# Designing a minibinder for a fibronectin type III domain-containing protein

The target is a fibronectin type III domain-containing protein from Ignavibacteria.

Target sequence: MRILKYFFLVFFLLLLSNCSELIQTNGFSDDLNYRPNYPISETLQTPTLSFGIGIETGESFIHWTNVESVDFYELEKSYTEGFESSWLIFRGSEISFTEPGSLIRYYYRVRVIYNLSASKWSNIVHN

Starting binder sequence: MKERYLVFYKDGDYREFNEFESKSDAIKYILETYKVSKSQLSKNKKTKAIYAKGNKRIYLYKFI

Folding the sequences together gives this model.
């Protein structure tokens, strides 16, 4: 049994607010334009990001490791690996995000916001 | 080197994630644990789930 299963099991109790799967990404874009400048905290744990594909359904599935101290996560999407042209696609307490699959290459990274500070960005994944 | 698959199960407010190293192990777990038949899978693509009946939803993802 992989350590990731234990981590998911512990975090499962925190997914009780898993209503985000019913919310389309375009429906939250206006709220996601609010981006305060958070100072970086070197002590905040950085999530590890994974990219997956829905079997038989084809959607993009972006998933990350749970962090103990979190007010919310911020998931960023970009046309470029350097994130020069990027935007926020998710803000919330969930550890996953889905959107329609795409033939256009996109890059993703996630961070923790806690007590008005931000963690470093996660590793970068792509479709 | 091994593949990673994730089964996400929802039943009303209940949520469960489990990870597997092969698609066949993930499917076996789904059939045995959630008491669904293989013929019931992949029937409802509108919900992005491989199974949807009543309050139950099952999602299967492959990490790349």
């Amino acid at each position: 049994m992989r350590i990731l299963k234990y981590f998911f099991l512990v975090f499962f109790l925190l997914l009780l607010s898993n209503c985000s799967e019913l919310i389309q990404t375009n429906g939250f874009s206006d709220d996601l334009n609010y981006r305060p400048n958070y100072p970086i905290s070197e002590t905040l744990q950085t999530p590890t990001l994974s990219f997956g594909i829905g079997i038989e359904t084809g959607e993009s599935f972006i998933h990350w490791t749970n962090v103990e101290s979190v007010d919310f996560y911020e998931l960023e999407k970009s046309y470029t690996e350097g994130f020069e042209s990027s935007w926020l696609i998710f803000r919330g307490s969930e550890i996953s995000f889905t959107e329609p699959g795409s033939l256009i290459r996109y890059y993703y990274r996630v961070r923790v916001i806690y007590n008005l500070s931000a963690s470093k960005w996660s590793n970068i994944v792509h479709n | 080197m091994k593949e990673r698959y994730l089964v996400f199960y929802k039943d009303g407010d209940y949520r469960e994630f489990n990870e597997f190293e092969s698609k066949s192990d993930a499917i076996k777990y789904i059939l045995e644990t959630y008491k669904v038949s293989k013929s019931q899978l992949s029937k409802n693509k509108k919900t992005k789930a491989i199974y949807a009946k009543g309050n139950k939803r099952i999602y299967l993802y492959k990490f790349i």

All structures here are computed, and every verdict on binding is a prediction drawn from a modeled interface, not a measurement.

## The binder's strands and the loop near target Glu56

What does L6M/Y61N do to the starting design? Binder Leu6, in the first strand, rests on target Phe61, while binder Tyr61, in the fourth, lies against target Ile53, Gly54, Glu59 and Phe61.

Computed binding goes down, and the candidate has no reliable bound position. Asparagine is probably too small and polar to cover the surface under the tyrosine ring, though methionine may share the blame. The starting sequence remains the working design.

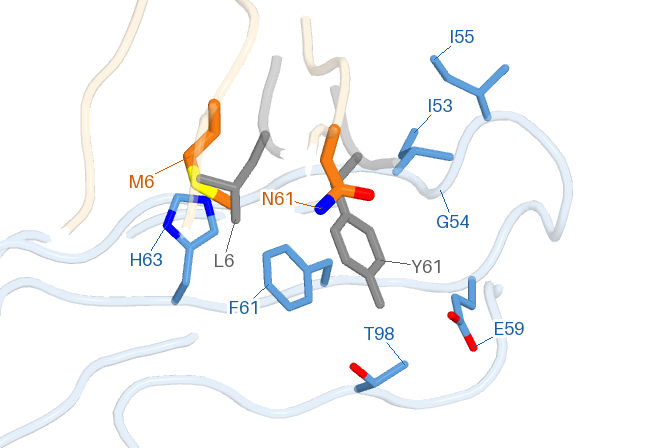
L6M/Y61N near target Ile53, Gly54, Glu59 and Phe61, with old side chains in gray, new ones in orange and target residues in blue. Only one of the repeated predictions is pictured each time, with dashes for its possible hydrogen bonds; the text follows the consensus of the predictions, so the two can differ.

How does E16H/Y61L compare? Binder Glu16, in the second strand, has no lasting contact with the target, and Tyr61 is the same ring that spans target Ile53 to Phe61.

The pair is disfavored by the calculation, again without a dependable docking arrangement. Leucine is hydrophobic but lacks a flat face, which may matter over a glycine, where the target's backbone lies exposed. The effect of His16 cannot be separated out.

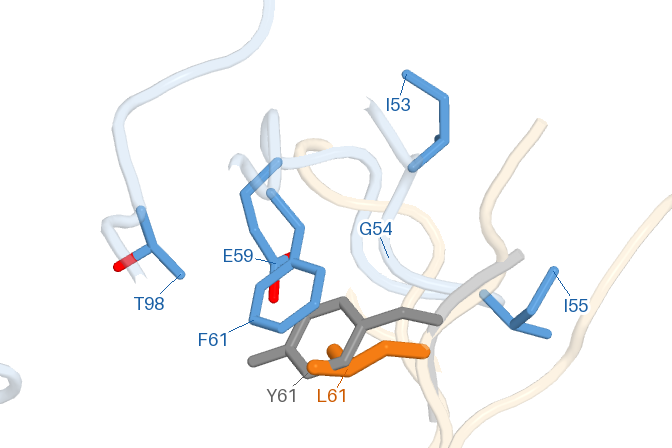
Y61L laid onto the earlier design's pose, beside target Ile53, Gly54, Glu59 and Phe61.

What follows from K43P, at a binder loop lysine that makes no steady contact with the target?

This change is computed to be favorable and enters the working design. Pro43 sits against target Glu56, and binder Tyr61 gains a hydrogen bond to target Glu59. Proline restricts the backbone, so it plausibly steadies the loop while offering a compact surface to the target.

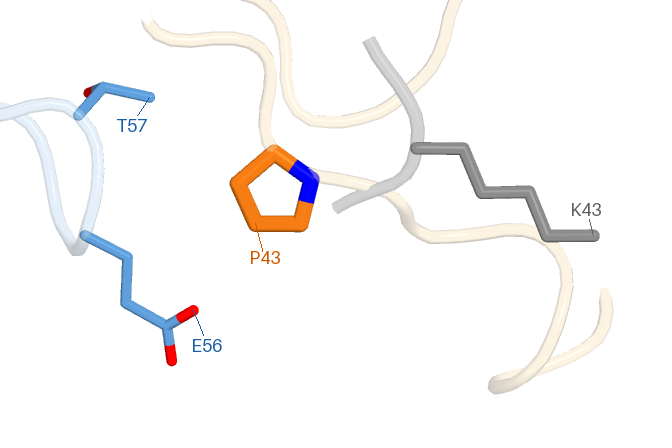
K43P near target Glu56 and Thr57, with the old binder laid onto the new pose.

What is the effect of Y61R? Binder Tyr61 now combines its packing on target Ile53, Gly54, Glu59 and Phe61 with the hydrogen bond to Glu59.

Computed binding falls sharply, and the model cannot place the binder with confidence. Arginine could in principle pair with the glutamate, but its flexible, charged side chain seems a poor substitute for a ring on the otherwise nonpolar patch.

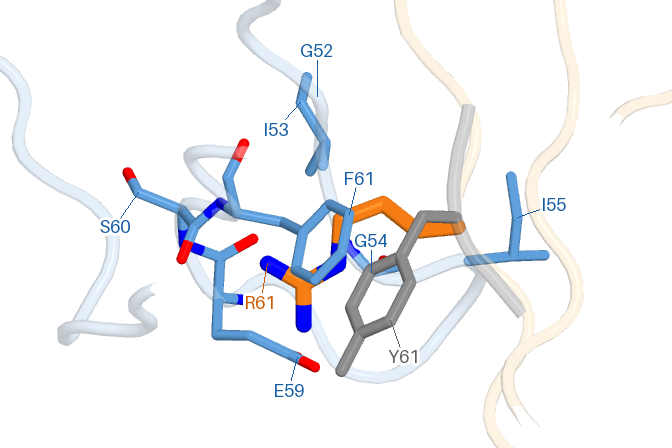
Y61R laid onto the earlier design's pose, near target Ile53, Gly54, Glu59 and Phe61.

How does F63N fare? Binder Phe63, farther along the fourth strand, touches target Ser50, Phe51, Phe61 and His63.

The calculation strongly disfavors it and finds no convincing complex. Phenylalanine brings a broad nonpolar surface to a site rich in target rings. Asparagine would likely leave much of that site uncovered and bury an amide that is better solvated in water.

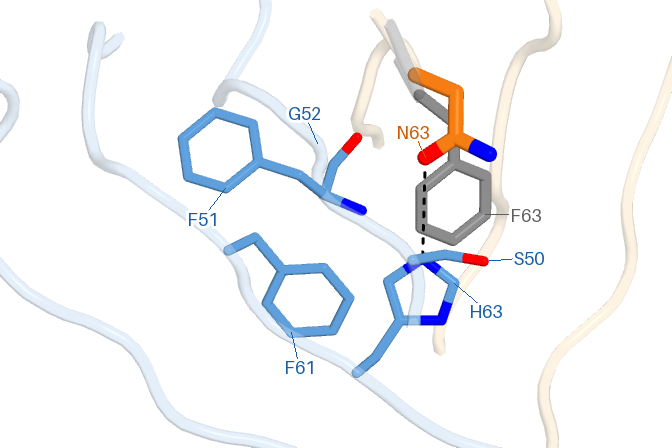
F63N beside target Ser50, Phe51, Phe61 and His63.

What about N44L, where the binder's loop asparagine only grazes target Thr57?

It is computed to be highly unfavorable, with no well-defined binding position. So faint a contact does not explain the loss. Asparagine can adopt backbone shapes and form local hydrogen bonds that leucine supports poorly, so it may be holding this loop in shape.

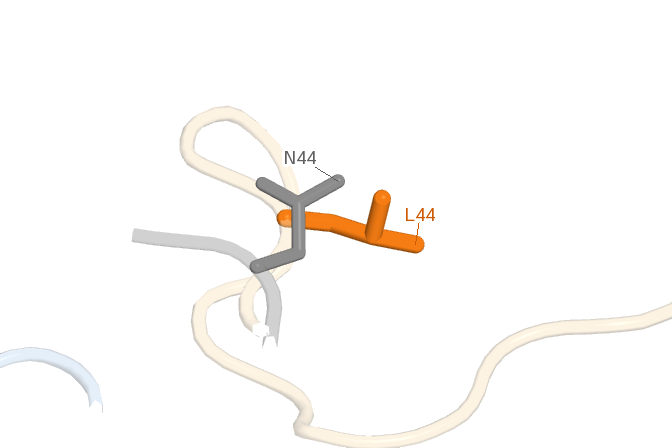
N44L, with no target residue close enough to be drawn.

What happens with Y61H, which puts a different ring where binder Tyr61 covers target Ile53, Gly54 and Phe61 and bonds to Glu59?

Computed binding drops steeply, and the binder's placement becomes uncertain. Histidine is smaller and more polar, and it cannot reach as far as the tyrosine hydroxyl. Aromatic character alone appears insufficient here.

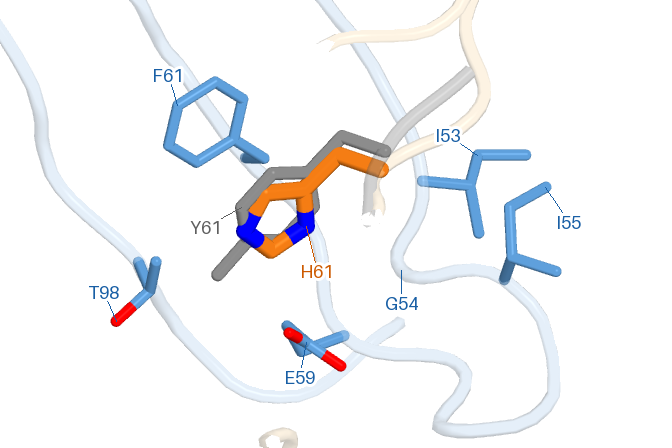
Y61H laid onto the earlier design's pose, near target Ile53, Gly54, Glu59 and Phe61.

## The fourth strand and the binder's tail

How does the design respond to K62S/I64F? Binder Lys62 hydrogen-bonds backbone to backbone with target Ile53 and leans on Ile55. The terminal Ile64 makes a similar backbone bond with target Phe51 and also packs against it.

The candidate is heavily disfavored by the calculation, and no trustworthy pose emerges. Both new residues could still make backbone bonds, which points toward the side chains. Serine may remove packing and phenylalanine may crowd the end of the strand, but this pair cannot show which matters.

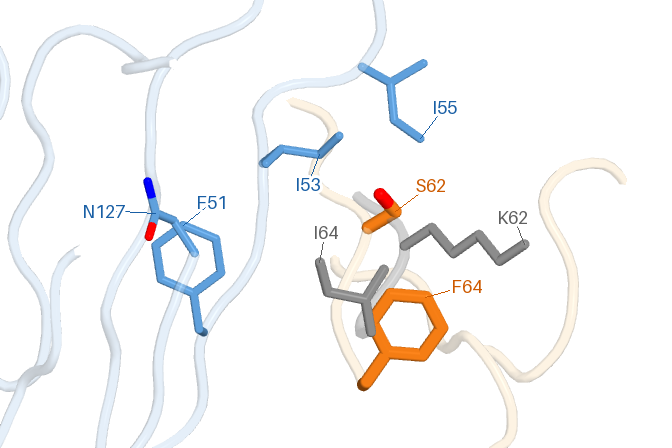
K62S/I64F beside target Phe51, Ile53 and Ile55.

What does Y61E do at the binder tyrosine that lies over target Ile53, Gly54 and Phe61 and hydrogen-bonds to Glu59?

The change is computed to be very unfavorable, leaving the docking unresolved. Glutamate gives up the ring and would put a negative charge beside target Glu59, so lost packing and repulsion probably act together.

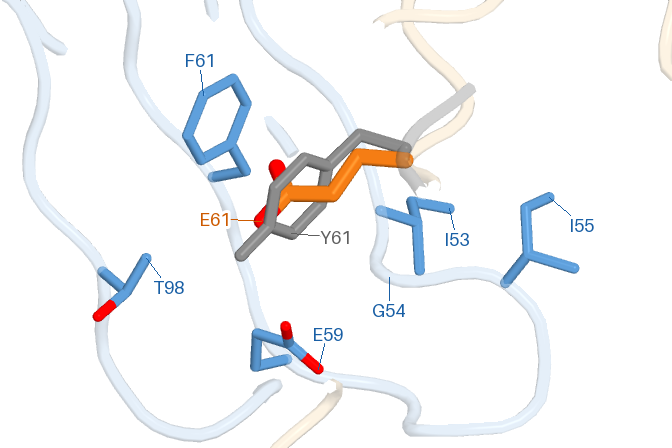
Y61E laid onto the earlier design's pose, beside target Ile53, Gly54, Glu59 and Phe61.

And K62Q by itself, at the binder lysine that pairs with the backbone of target Ile53 and touches Ile55?

Computed binding goes down. Gln62 keeps both interactions, so the contacts do not account for the result. Lysine's longer hydrocarbon stretch may cover Ile55 better, or its charge may suit a target surface that carries Glu56 and Glu59.

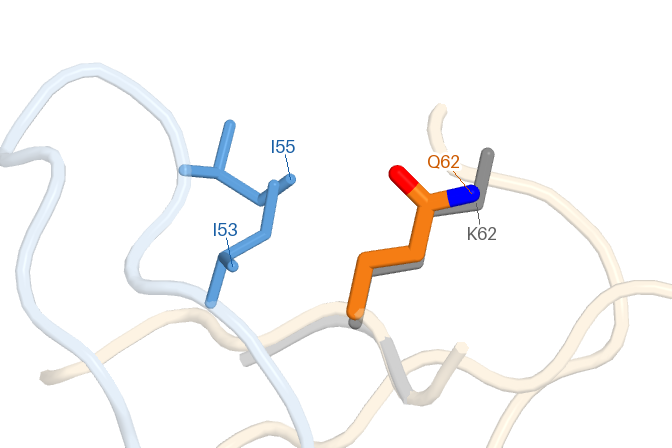
K62Q next to target Ile53 and Ile55.

## The first two strands and the binder's loops

What comes of F8L/L41I? Neither binder Phe8, in the first strand, nor Leu41, in a loop, touches the target consistently.

The calculation favors the pair, and both changes join the working design. Neither Leu8 nor Ile41 makes a steady target contact either. Altered packing within the binder may present its binding surface better, but that is an inference, and neither change can be credited alone.

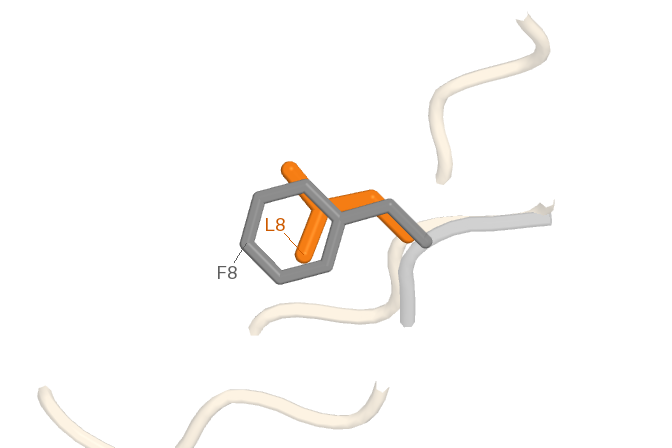
F8L, with no target residue near enough to be drawn.

How does P43R turn out, given that binder Pro43 rests against target Glu56?

It is computed to be unfavorable. Arg43 forms no lasting contact with the target, despite the nearby negative charge. The original lysine behaved likewise, which suggests that this position benefits more from a compact, rigid residue than from a long positive one.

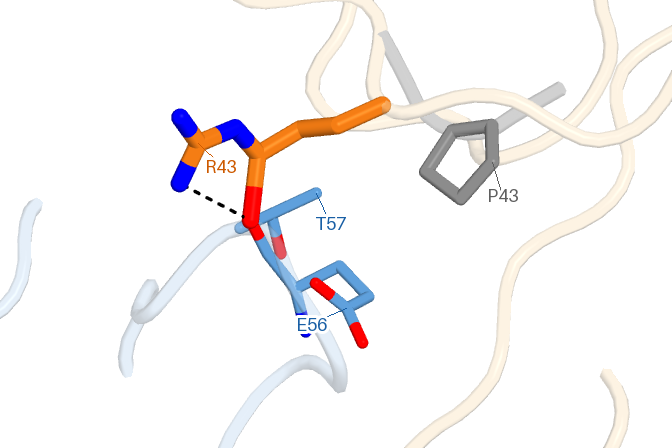
P43R near target Glu56 and Thr57.

What is the result of N44T/Y61I? Binder Asn44 just brushes target Thr57, whereas Tyr61 covers target Ile53, Gly54 and Phe61 and bonds to Glu59.

Computed binding goes far down, and the model settles on no credible arrangement. Isoleucine has neither the flat ring nor the hydroxyl, and branched threonine may disturb the loop. Other single changes at each position were strongly disfavored, so either could be responsible.

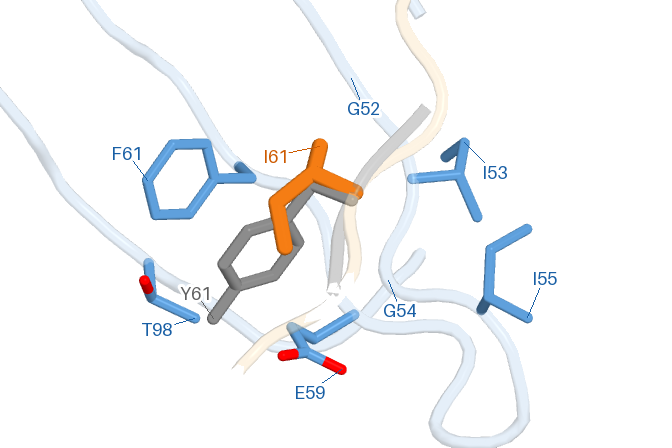
Y61I near target Ile53, Gly54, Glu59 and Phe61.

What does F17Y do? In the working design, binder Phe17 of the second strand lies against target His63, Ile95 and Ser96.

Computed binding rises markedly, and the working design takes on the change. Tyr17 keeps those contacts and adds a hydrogen bond to target Ser96, while binder Tyr61 now also touches target Thr98. The likely advantage is that the added hydroxyl finds a polar partner without sacrificing the ring's packing.

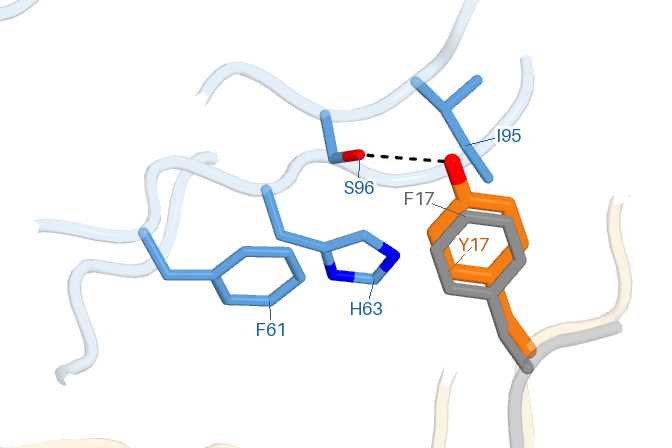
F17Y among target Phe61, His63, Ile95 and Ser96.

How does R4K/N44Q perform? Binder Arg4, in the first strand, hydrogen-bonds to target Ser50, and Asn44 has its marginal contact with target Thr57.

The calculation disfavors this candidate by a wide margin. Neither new residue holds a target contact. Binder Lys23 also loses its salt bridge to target Glu56, and binder Lys48 its hydrogen bond to the backbone of target Thr57, although binder Ile64 gains packing on target Ile53. Lysine lacks arginine's reach and broad hydrogen-bonding group, and glutamine may shift the loop, but their shares of the loss are unknown.

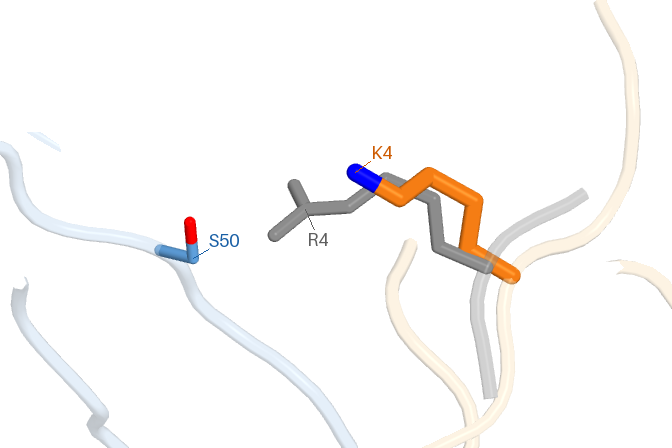
R4K beside target Ser50.

What about S37K, at a binder loop serine with no regular target contact?

Computed binding stays about level, and the working design keeps serine. Lys37 does not engage the target, which probably explains the tolerance. The hydrogen bond from binder Lys48 to the backbone of target Thr57 disappears without an evident penalty.

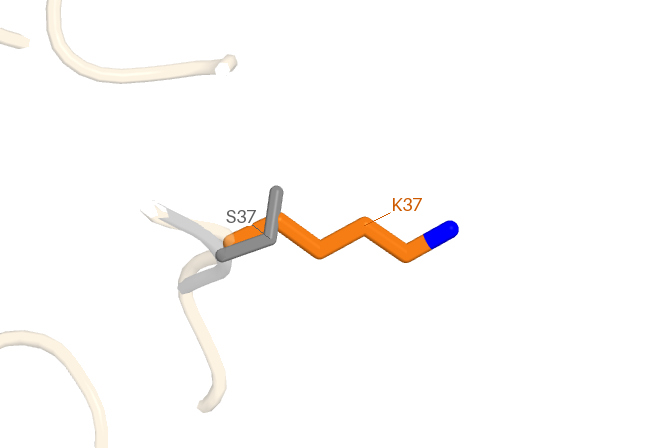
S37K, with no target residue within drawing range.

What does the charge reversal K46E do, at a binder loop lysine that also lacks a steady target contact?

The calculation is essentially indifferent, and lysine stays. Glu46 likewise makes no steady contact, so its charge presumably faces solvent. Binder Tyr61 loses its contact with target Thr98, which suggests that this contact adds little by itself.

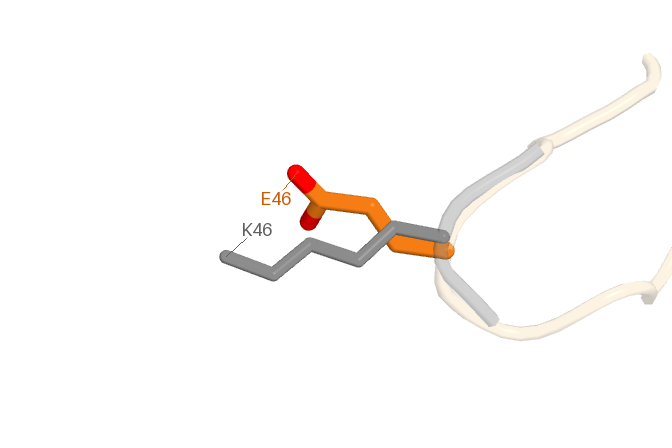
K46E, with no target residue close enough to be shown.

## The whole interface

The best design carries F8L/F17Y/L41I/K43P. Its computed binding is far above that of the start, and its interface is modeled with confidence.

Final binder sequence: MKERYLVLYKDGDYREYNEFESKSDAIKYILETYKVSKSQISPNKKTKAIYAKGNKRIYLYKFI

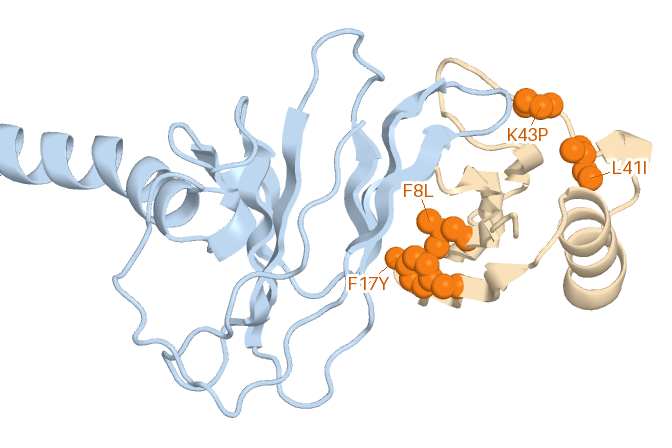
The final complex, with the target in pale blue, the binder in pale orange and the side chains that differ from the start as orange spheres.

The predictions favor a binder that pairs a strand with the target's backbone. Binder Leu60, Lys62 and Ile64 hydrogen-bond to target Ile55, Ile53 and Phe51, respectively, and their side chains pack on Ile55 or Phe51. Lysine is preferred to glutamine at binder position 62.

Between those residues, the predictions favor large aromatic side chains. Binder Tyr61 covers the target patch around Gly54 and bonds to Glu59, and every candidate replacing it is disfavored. Binder Phe63, like Leu6, meets target Phe61 and His63. Nearby, tyrosine at binder position 17 gives the largest computed gain, combining packing on target His63 and Ile95 with a hydrogen bond to Ser96.

At the margins, the favored design has proline at binder position 43 against target Glu56, Lys23 from the first helix in a salt bridge with that glutamate, and Arg4 bonded to target Ser50. It also carries Leu8 and Ile41, supported only as a pair. Binder positions 37 and 46 tolerate the changes tried. The calculations argue against giving up the large rings at binder positions 61 and 63, against a long positive side chain at 43, and against replacing Asn44 merely because it hardly touches the target.